# Shaping a nanobody against MTH_191

Our target was MTH_191, a putative glutamine amidotransferase from Methanothermobacter thermautotrophicus. The modelled site lay around the end of a helix and the loop following it, and extended onto neighboring loops and strands.

Target sequence: CGIAGVVYKDGKLHSVGADMTRMLHALQHRGPDSAGFAIYGGLGLEENDYLLNIEVKDKPGLLDMVKETVELVSPIGSDEVIPSVENHIIYRCRITLESFSQLKPLIMDIDSIDDVIVLNGSHSFEMIKDVGSVLEIADRYDTWSKKGTHAIGHTRFSTESIVDRYHAHPFQSYIIPDITVVHNGQITNYWKIREPLERKGHIFETNNDTECIVHYVADKLASGYSLEEALEQSVKDMDGPFSYIVGTPQGVGIAKDQLGLRPGVMAENDEVFAVASEEVSLREVMDTSEVEQISPGEVRVYEI

Starting nanobody: EVQLVESGGGLVQPGGSLRLSCAASGSIFSSYAMAWYRQAPGKGRELVAGISWGGSTNYADSVKGRFTISRDNAKNTLYLQMNSLRPEDTAVYYCAARIWTHSGYSDYWGQGTLVTVSS

Backbone model:
């Protein structure tokens, strides 16, 4: 598994989709399993608009049922259908909500339809995650053309039985807007982290330890921590070998476990900050003559 | 625009108690979190306690069990009840509010109130 992040410091639109595609492709060492992107800053949505990203089995009438469910809450603006593998389509649509708090309930209503899974809903970032190689996914979704201010991404080589779009990184929390996480490693005490969050009302969709991370970070942010403080506390509370990158509408954060057992490197110049599991990935977006290792227990935050 | 004004600081003996208040005013267009931070001389600012708009709380380990954060949404007021105070709690205490928007968050800060714990 590999993780990567890129941030353009000037806050302007850059080809971060192309950057992330090259970075993730450089991290794939064997036959592909899945890849995922969170691309921030490029959607250009109006204040109360959201992009829904929905996996729908390709069978008669099902997409119409999804649209009808959405239309009980919002007219559908622009939309598109992206053919995918395994007899599925990805349906994307722009909607308008009265408030952010309406988003998760709508997602849950759509999820209640058999053979339909909402991959995410968001305002400031585009989530792309699917099965296949980085290059296959890049062609399918045209990641090469996606612009933004920053992006995070994940690629997986897996020998495990669960290989599907929903369990791919990034993972997202809906407690506050547009928080995502990609992760390399294992949280060995994730059940102890998860239980208090569930008591606070966090809803977990999977048993994946990465979902635990995104809910933890979002909970700390919602409780008044800065991003740096949230990540610092996570390093103290979480056990196991891990490295993760969190994406927010304002930037990225990186954290590495106290023992520093997972690889991670970063580099920075006047225009760009980048982080990746391996140096070869950083070389795709900048000169790597001054590469830093991420130290054990290190936390670093770049906000635009 | 949110404006924050702290009060309740002062001199207190070890083992004593103080209650800090923070009056918040301004626009309430979105949900926001509130928090208390503190900064001792020569040290960086640290989170003491936070509370979400829905009432969920978090505490720094150094104050857990001794301090209680609360909010009164009808009065737009944040509180910090500080019990069993220690000399290491001496600091300027800042009220903060974090407002979440679609483009991220903005933090608003008060001017601070001094708490001194000494005999």
């Amino acid at each position: 598994c590999g993780i990567a992040g890129v941030v353009y410091k000037d806050g302007k639109l850059h080809s971060v989709g192309a950057d992330m595609t090259r970075m993730l492709h450089a991290l794939q060492h064997r036959g592909p399993d899945s890849a995922g992107f969170a691309i921030y800053g490029g959607l250009g949505l109006e204040e109360n608009d959201y992009l829904l990203n929905i996996e729908v089995k390709d069978k008669p009438g099902l997409l119409d049922m999804v649209k009808e469910t959405v239309e009980l809450v919002s007219p559908i603006g622009s939309d598109e259908v992206i053919p995918s593998v395994e007899n599925h389509i990805i349906y994307r649509c722009r909607i308008t909500l009265e408030s952010f708090s309406q988003l998760k309930p709508l997602i849950m209503d759509i999820d209640s339809i058999d053979d339909v899974i909402v991959l995410n809903g968001s305002h400031s970032f585009e989530m792309i995650k699917d099965v296949g190689s980085v290059l296959e996914i890049a062609d399918r979704y045209d990641t090469w053309s996606k612009k933004g201010t920053h992006a995070i991404g994940h690629t997986r080589f897996s020998t495990e039985s669960i290989v599907d779009r929903y369990h791919a990184h990034p993972f997202q929390s809906y407690i506050i807007p547009d928080i995502t996480v990609v992760h390399n490693g294992q949280i060995t005490n994730y059940w102890k982290i998860r239980e208090p969050l569930e008591r606070k009302g966090h809803i977990f969709e999977t048993n994946n330890d990465t979902e635990c991370i995104v809910h933890y970070v979002a909970d700390k942010l919602a409780s008044g921590y800065s991003l740096e403080e949230a990540l610092e506390q996570s390093v103290k509370d979480m056990d196991g070998p891990f490295s993760y990158i969190v994406g927010t509408p304002q930037g990225v954060g990186i954290a590495k476990d106290q023992l520093g057992l997972r690889p991670g490197v970063m580099a920075e110049n006047d225009e760009v900050f980048a982080v990746a599991s391996e140096e070869v990935s950083l070389r795709e977006v900048m000169d790597t003559s001054e590469v830093e290792q991420i130290s054990p227990g290190e936390v670093r935050v770049y906000e635009i | 625009e949110v404006q924050l004004v702290e009060s309740g600081g002062g001199l207190v003996q070890p083992g004593g108690s103080l209650r800090l208040s923070c009056a918040a005013s301004g626009s309430i267009f979105s949900s926001y979190a509130m928090a208390w931070y503190r900064q001792a001389p020569g040290k960086g600012r640290e989170l003491v306690a936070g509370i979400s708009w829905g009432g969920s709380t978090n505490y720094a380990d150094s104050v857990k069990g001794r301090f209680t954060i609360s909010r009164d949404n009808a009065k737009n007021t944040l509180y910090l009840q500080m019990n069993s105070l220690r000399p290491e709690d001496t600091a300027v205490y800042y009220c903060a509010a974090r407002i979440w928007t679609h483009s991220g968050y903005s933090d608003y800060w008060g001017q601070g109130t001094l708490v001194t714990v000494s005999s």

Every structure and outcome here was computed by evaluating modelled complexes, and none was measured. Numbering runs sequentially along each chain, without an antibody scheme. Each variant was made from, and compared with, the best nanobody so far, which we'll call the reference.

## The three binding loops

The starting nanobody could not be placed reliably on the target, so its contacts were unknown. The first variant changed Ile28 to Thr in CDR1, Trp53 to Ser in CDR2 and Ala96 to Val in CDR3. It ranked far better and became the reference. None of the new residues touched the target consistently, so contacts did not explain the gain, and no single replacement could be credited.

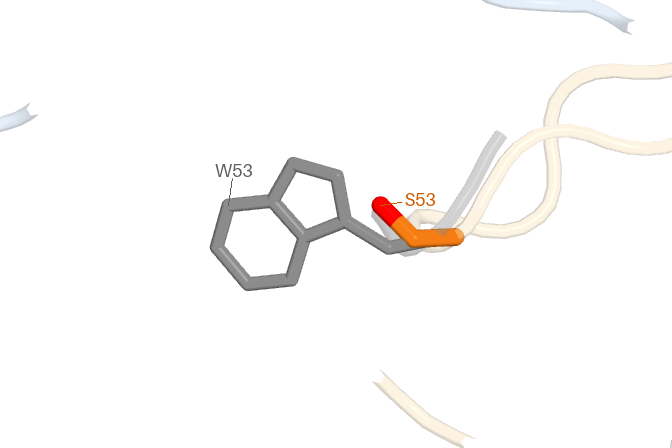
Trp53 to Ser, with the old side chain gray and the new one orange; target residues, blue in close-ups, are too distant to appear here. Only one of the repeated predictions is pictured each time, with dashes for its possible hydrogen bonds; a bond that most other predictions lack is treated as absent in the text.

Next came Ser27 to Phe, at a CDR1 position with no lasting target contact. The ranking hardly moved, and the reference stayed. Phenylalanine found no partner either, although contacts shifted elsewhere: binder Arg98, for example, now lay against target Tyr225, while binder Leu47 left it.

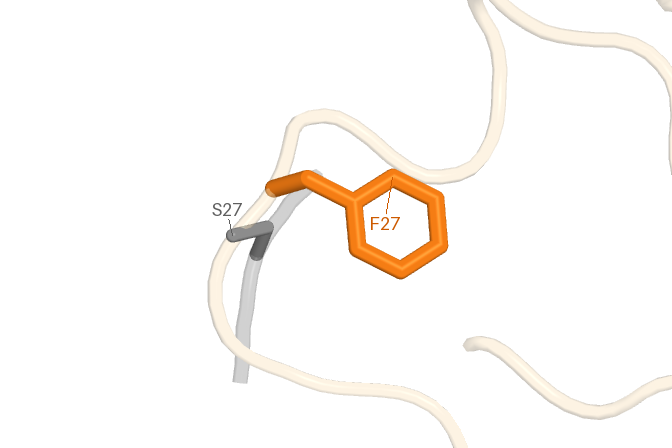
Ser27 to Phe, with no target residue near enough to draw.

In CDR2, Ser56 to Asn replaced a residue that grazed target Ser223. This was predicted to be harmless, but was not kept. The asparagine rested on target Lys200 and hydrogen-bonded to its backbone. Such a bond may only repay the cost of displacing water.

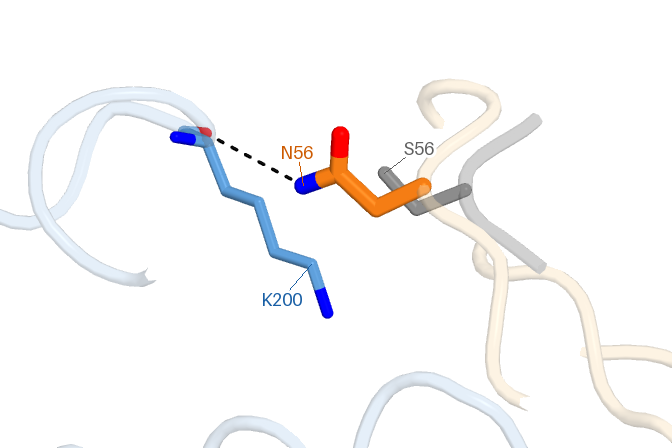
Ser56 to Asn beside target Lys200.

## The CDR3 tip and the CDR2 flank

His102 to Ile altered a CDR3 residue that leaned on target His123 and made a hydrogen bond through its own backbone to target Ser124. The replacement was predicted to strengthen binding and was carried forward. Isoleucine nestled among target Glu47, Tyr50, Phe100, His123 and Pro177, while binder Trp100 gained contact with target Ile179. A branched hydrocarbon plausibly suited this patch of rings.

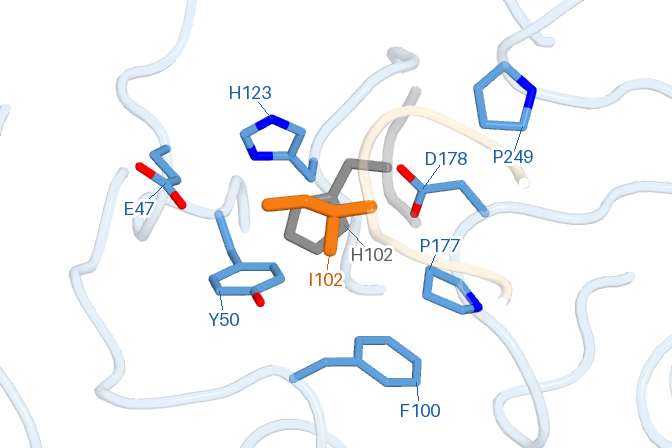
His102 to Ile among target Glu47, Tyr50, Phe100, His123 and Pro177.

Ser56 to Asn was then paired with Asn58 to Asp. On the target, the serine had brushed Lys200, while Asn58 of the binder had hydrogen-bonded to Lys220 and Ser223 and lain against Tyr225. The pair ranked about level and was not adopted. Binder Asp58 formed a salt bridge with target Lys220 and a hydrogen bond to Tyr225, and binder Asn56 rested on target Lys200. Losses elsewhere, including binder Trp100's hold on target Pro177, may have offset these gains.

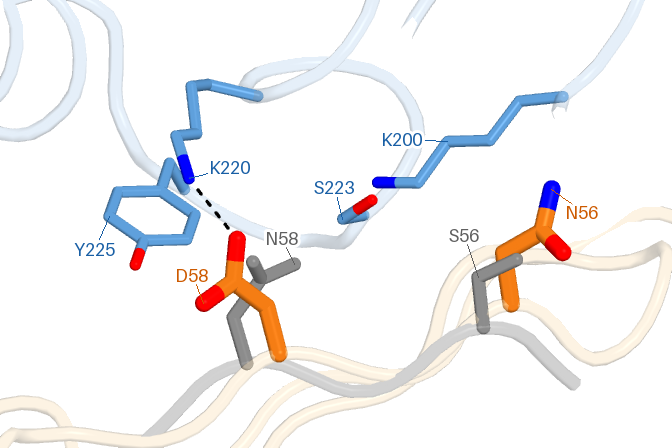
Asn58 to Asp and Ser56 to Asn, with target Lys200, Lys220, Ser223 and Tyr225.

Another variant combined Ser31 to Asp, Asn58 to Asp and Ile102 to His. Ser31 had no steady partner, Asn58 had the contacts just described, and Ile102 sat in the ring-rich patch. The combination ranked higher and became the reference.

Binder Asp58 formed salt bridges to target Lys200 and Lys220 and hydrogen-bonded to Tyr225, though it also approached the like charge of target Asp219. The restored His102 hydrogen-bonded to target Asn48 and Tyr50, while binder Asp31 made no consistent contact. Charge pairing may have helped, but Asp58 had brought no gain alongside Asn56, and histidine had previously ranked below isoleucine, so the credit belonged to the combination.

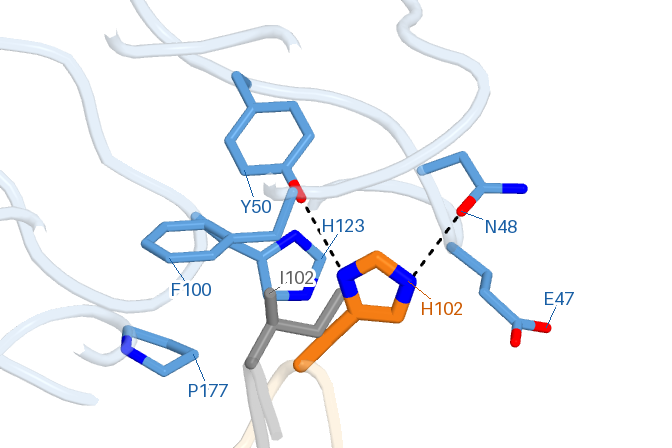
Ile102 to His among target Glu47, Asn48, Tyr50, Phe100, His123 and Pro177.

## CDR1 and the bases of the loops

Ser27 to Phe, Asp31 to Ser and Val96 to Thr together changed positions that all lacked steady target contacts. This variant ranked far worse and was dropped. It could no longer be placed with confidence. Threonine resembles valine in shape but is polar, and might have unsettled the base of CDR3, although that replacement was never tested alone.

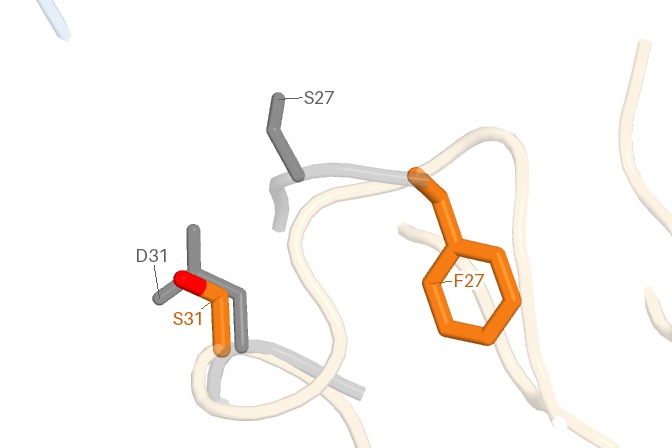
Ser27 to Phe and Asp31 to Ser, with the old binder overlaid on the new pose and no target residue in range.

Ala35 to His came with Gly50 to Thr. Both original residues lightly touched target Ser223, and the alanine also reached target Gly224. The pair was computed to be strongly unfavorable, leaving the reference in place. No reliable binding mode emerged. One or both larger side chains probably crowded the spot where the target's helix end approached the nanobody.

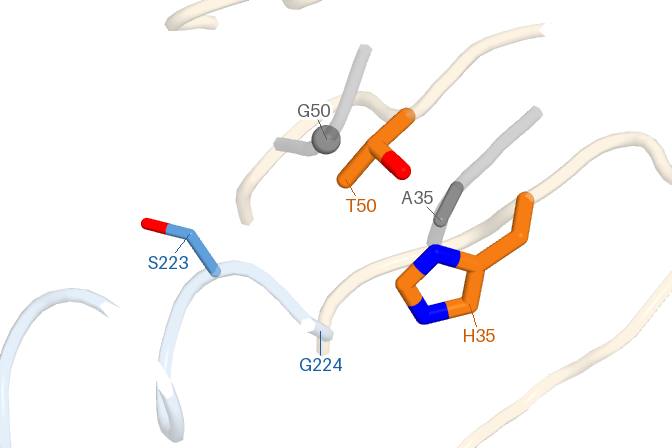
Ala35 to His and Gly50 to Thr beside target Ser223 and Gly224.

Ser27 to Phe and Asp31 to Ser were next tried with Val96 intact; neither old residue had a regular partner on the target. The variant probably ranked lower and was not kept. The new residues also stayed clear, but binder Tyr37 lost its hydrogen bonds to the backbone of target Gly224 and Ser226, while binder Arg98 engaged those residues. Any harm was presumably indirect.

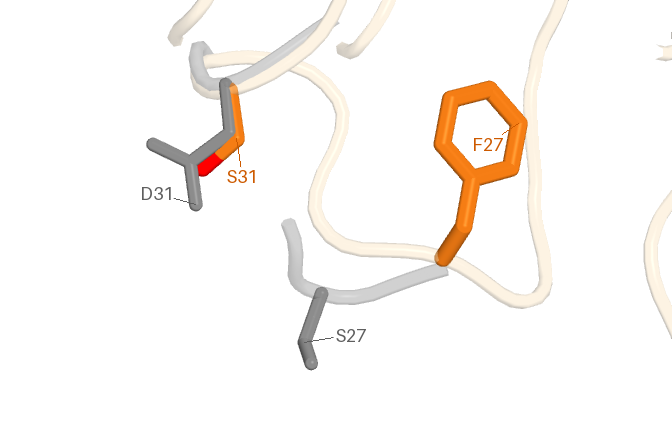
Ser27 to Phe and Asp31 to Ser, with the old binder superimposed on the new pose and no target residue close by.

Ser27 to Phe was then made alone, again replacing a serine without steady contacts. This time it was predicted to weaken binding, and serine stayed. Phenylalanine still did not engage the target, while binder Tyr37 and Leu47 lost contacts with target Glu229. Local contacts did not explain why a previously neutral replacement now carried a cost.

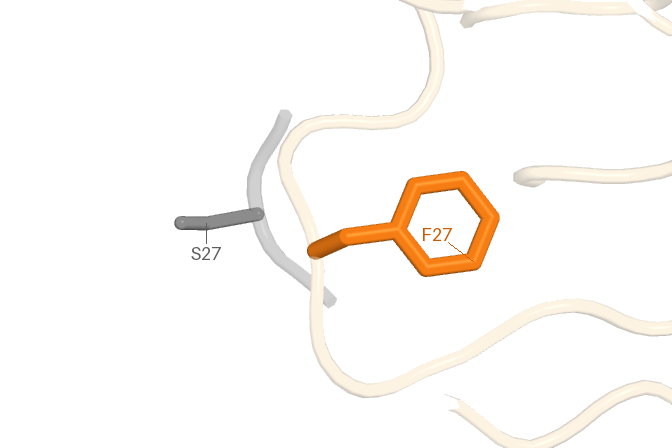
Ser27 to Phe, with the old binder laid over the new pose and no target residue near enough to show.

Ala35 to Ser was combined with Asp107 to Gln. The alanine had skimmed target Ser223 and Gly224, whereas the CDR3 aspartate had no consistent contact. Predicted to be helpful, both replacements entered the reference.

Binder Ser35 hydrogen-bonded to the backbone of target Gly224. So did binder Arg98, which also settled against target Tyr225 and Ser226, as binder Tyr37 gave up its bonds to that loop. A small hydroxyl may have fitted where histidine was too bulky. Binder Gln107 had no steady partner, but removing a negative charge there could also have mattered.

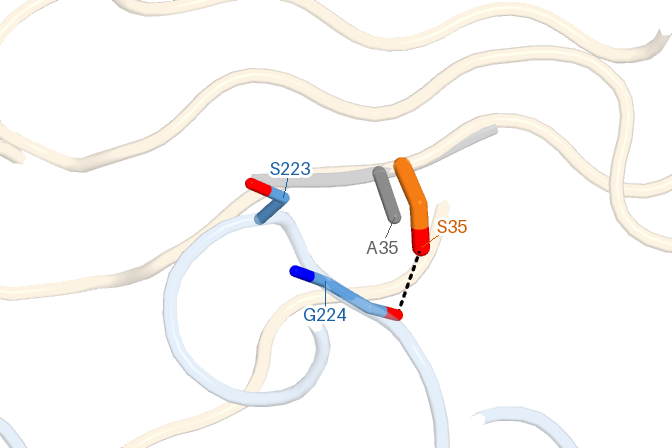
Ala35 to Ser beside target Ser223 and Gly224.

## The rim of the interface

In CDR3, Ser103 to Gln lengthened a residue that only brushed target Pro249 and Gln250. It was computed to be neutral and was not retained. Glutamine merely grazed those residues and target His123, suggesting that the added length stayed mostly in solvent.

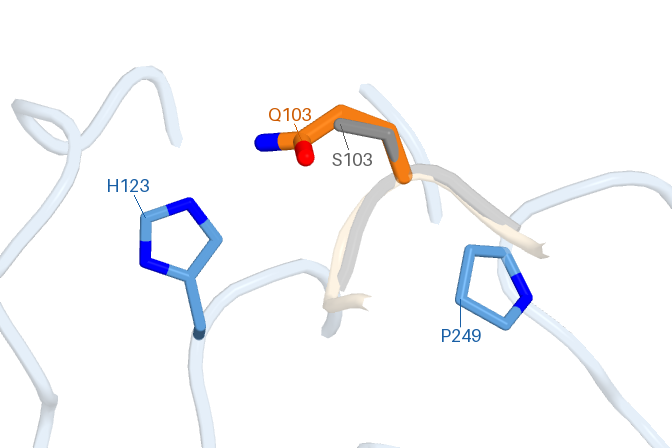
Ser103 to Gln near target His123 and Pro249.

Ser27 to Phe and Asp31 to Ser were then joined by Ser56 to Asn. Of the old residues, only Ser56 reached the target, faintly, at Lys200. The variant ranked worse and was set aside. Binder Asn56 rested against that lysine, while the other two remained without partners. Since Asn56 had been tolerated earlier, the CDR1 replacements were the likelier cause.

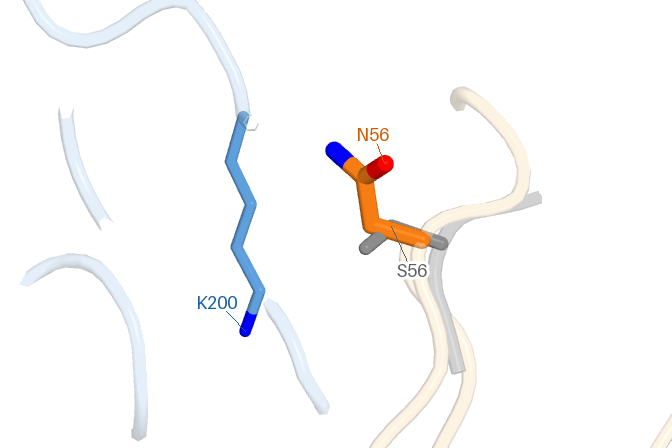
Ser56 to Asn next to target Lys200.

Ser56 to Gln and Ser103 to Val replaced serines in glancing contact with the target, the first at Lys200 and the second at Pro249 and Gln250. Predicted binding was essentially unchanged, and the reference stood. The glutamine lay against target Lys200 and hydrogen-bonded to its backbone, while the valine made only slight contacts. Both positions seemed too peripheral to matter much.

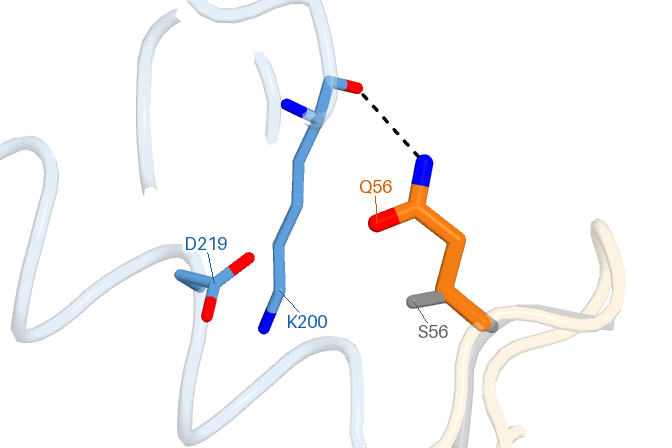
Ser56 to Gln with target Lys200 and Asp219.

## The whole interface

The best design was the variant that introduced Ser35 and Gln107. It also carried Thr28, Asp31, Ser53, Asp58 and Val96, with the original His102 restored. It ranked far better than the start and had a confidently predicted interface.

Final nanobody: EVQLVESGGGLVQPGGSLRLSCAASGSTFSDYAMSWYRQAPGKGRELVAGISSGGSTDYADSVKGRFTISRDNAKNTLYLQMNSLRPEDTAVYYCVARIWTHSGYSQYWGQGTLVTVSS

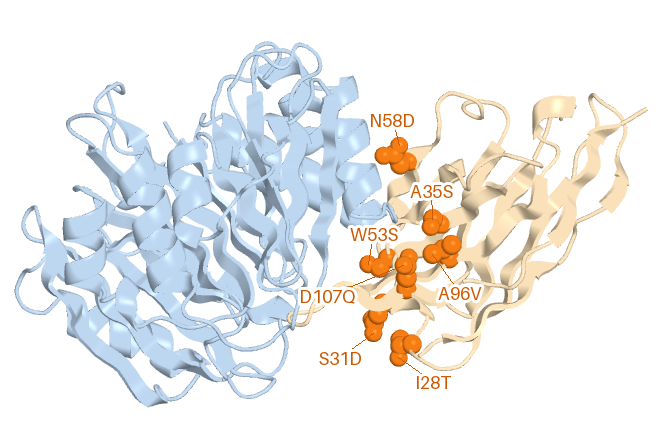
The final complex, with the target pale blue, the binder pale orange and side chains that differ from the start as orange spheres.

So what did this target want? The predictions favored a close grip on its helix end and adjoining loop. That meant a small hydrogen-bond donor at binder position 35 and arginine at 98, both bonding to the backbone of target Gly224, plus a carboxylate at binder position 58 facing target Lys220 and Tyr225. From the nanobody framework, hydrophobic Leu47 covered target Tyr225, and the framework's Tyr37 hydrogen-bonded to target Glu229.

In CDR3, the favored design kept a large aromatic, Trp100, against target Ile176, Ile179, Leu221 and Thr248, with binder Tyr105 against target Gln250. Like binder positions 37, 47 and 98, these were never varied. Position 102 covered target Tyr50, His123 and Pro177, with isoleucine or histidine serving depending on the accompanying replacements.

The predictions gave no reward for larger side chains at binder positions 56 and 103. They favored keeping Thr28, Ser53 and Val96 as a set, avoiding phenylalanine at 27, and above all avoiding both the joint enlargement of positions 35 and 50 and the combination of Phe27, Ser31 and Thr96.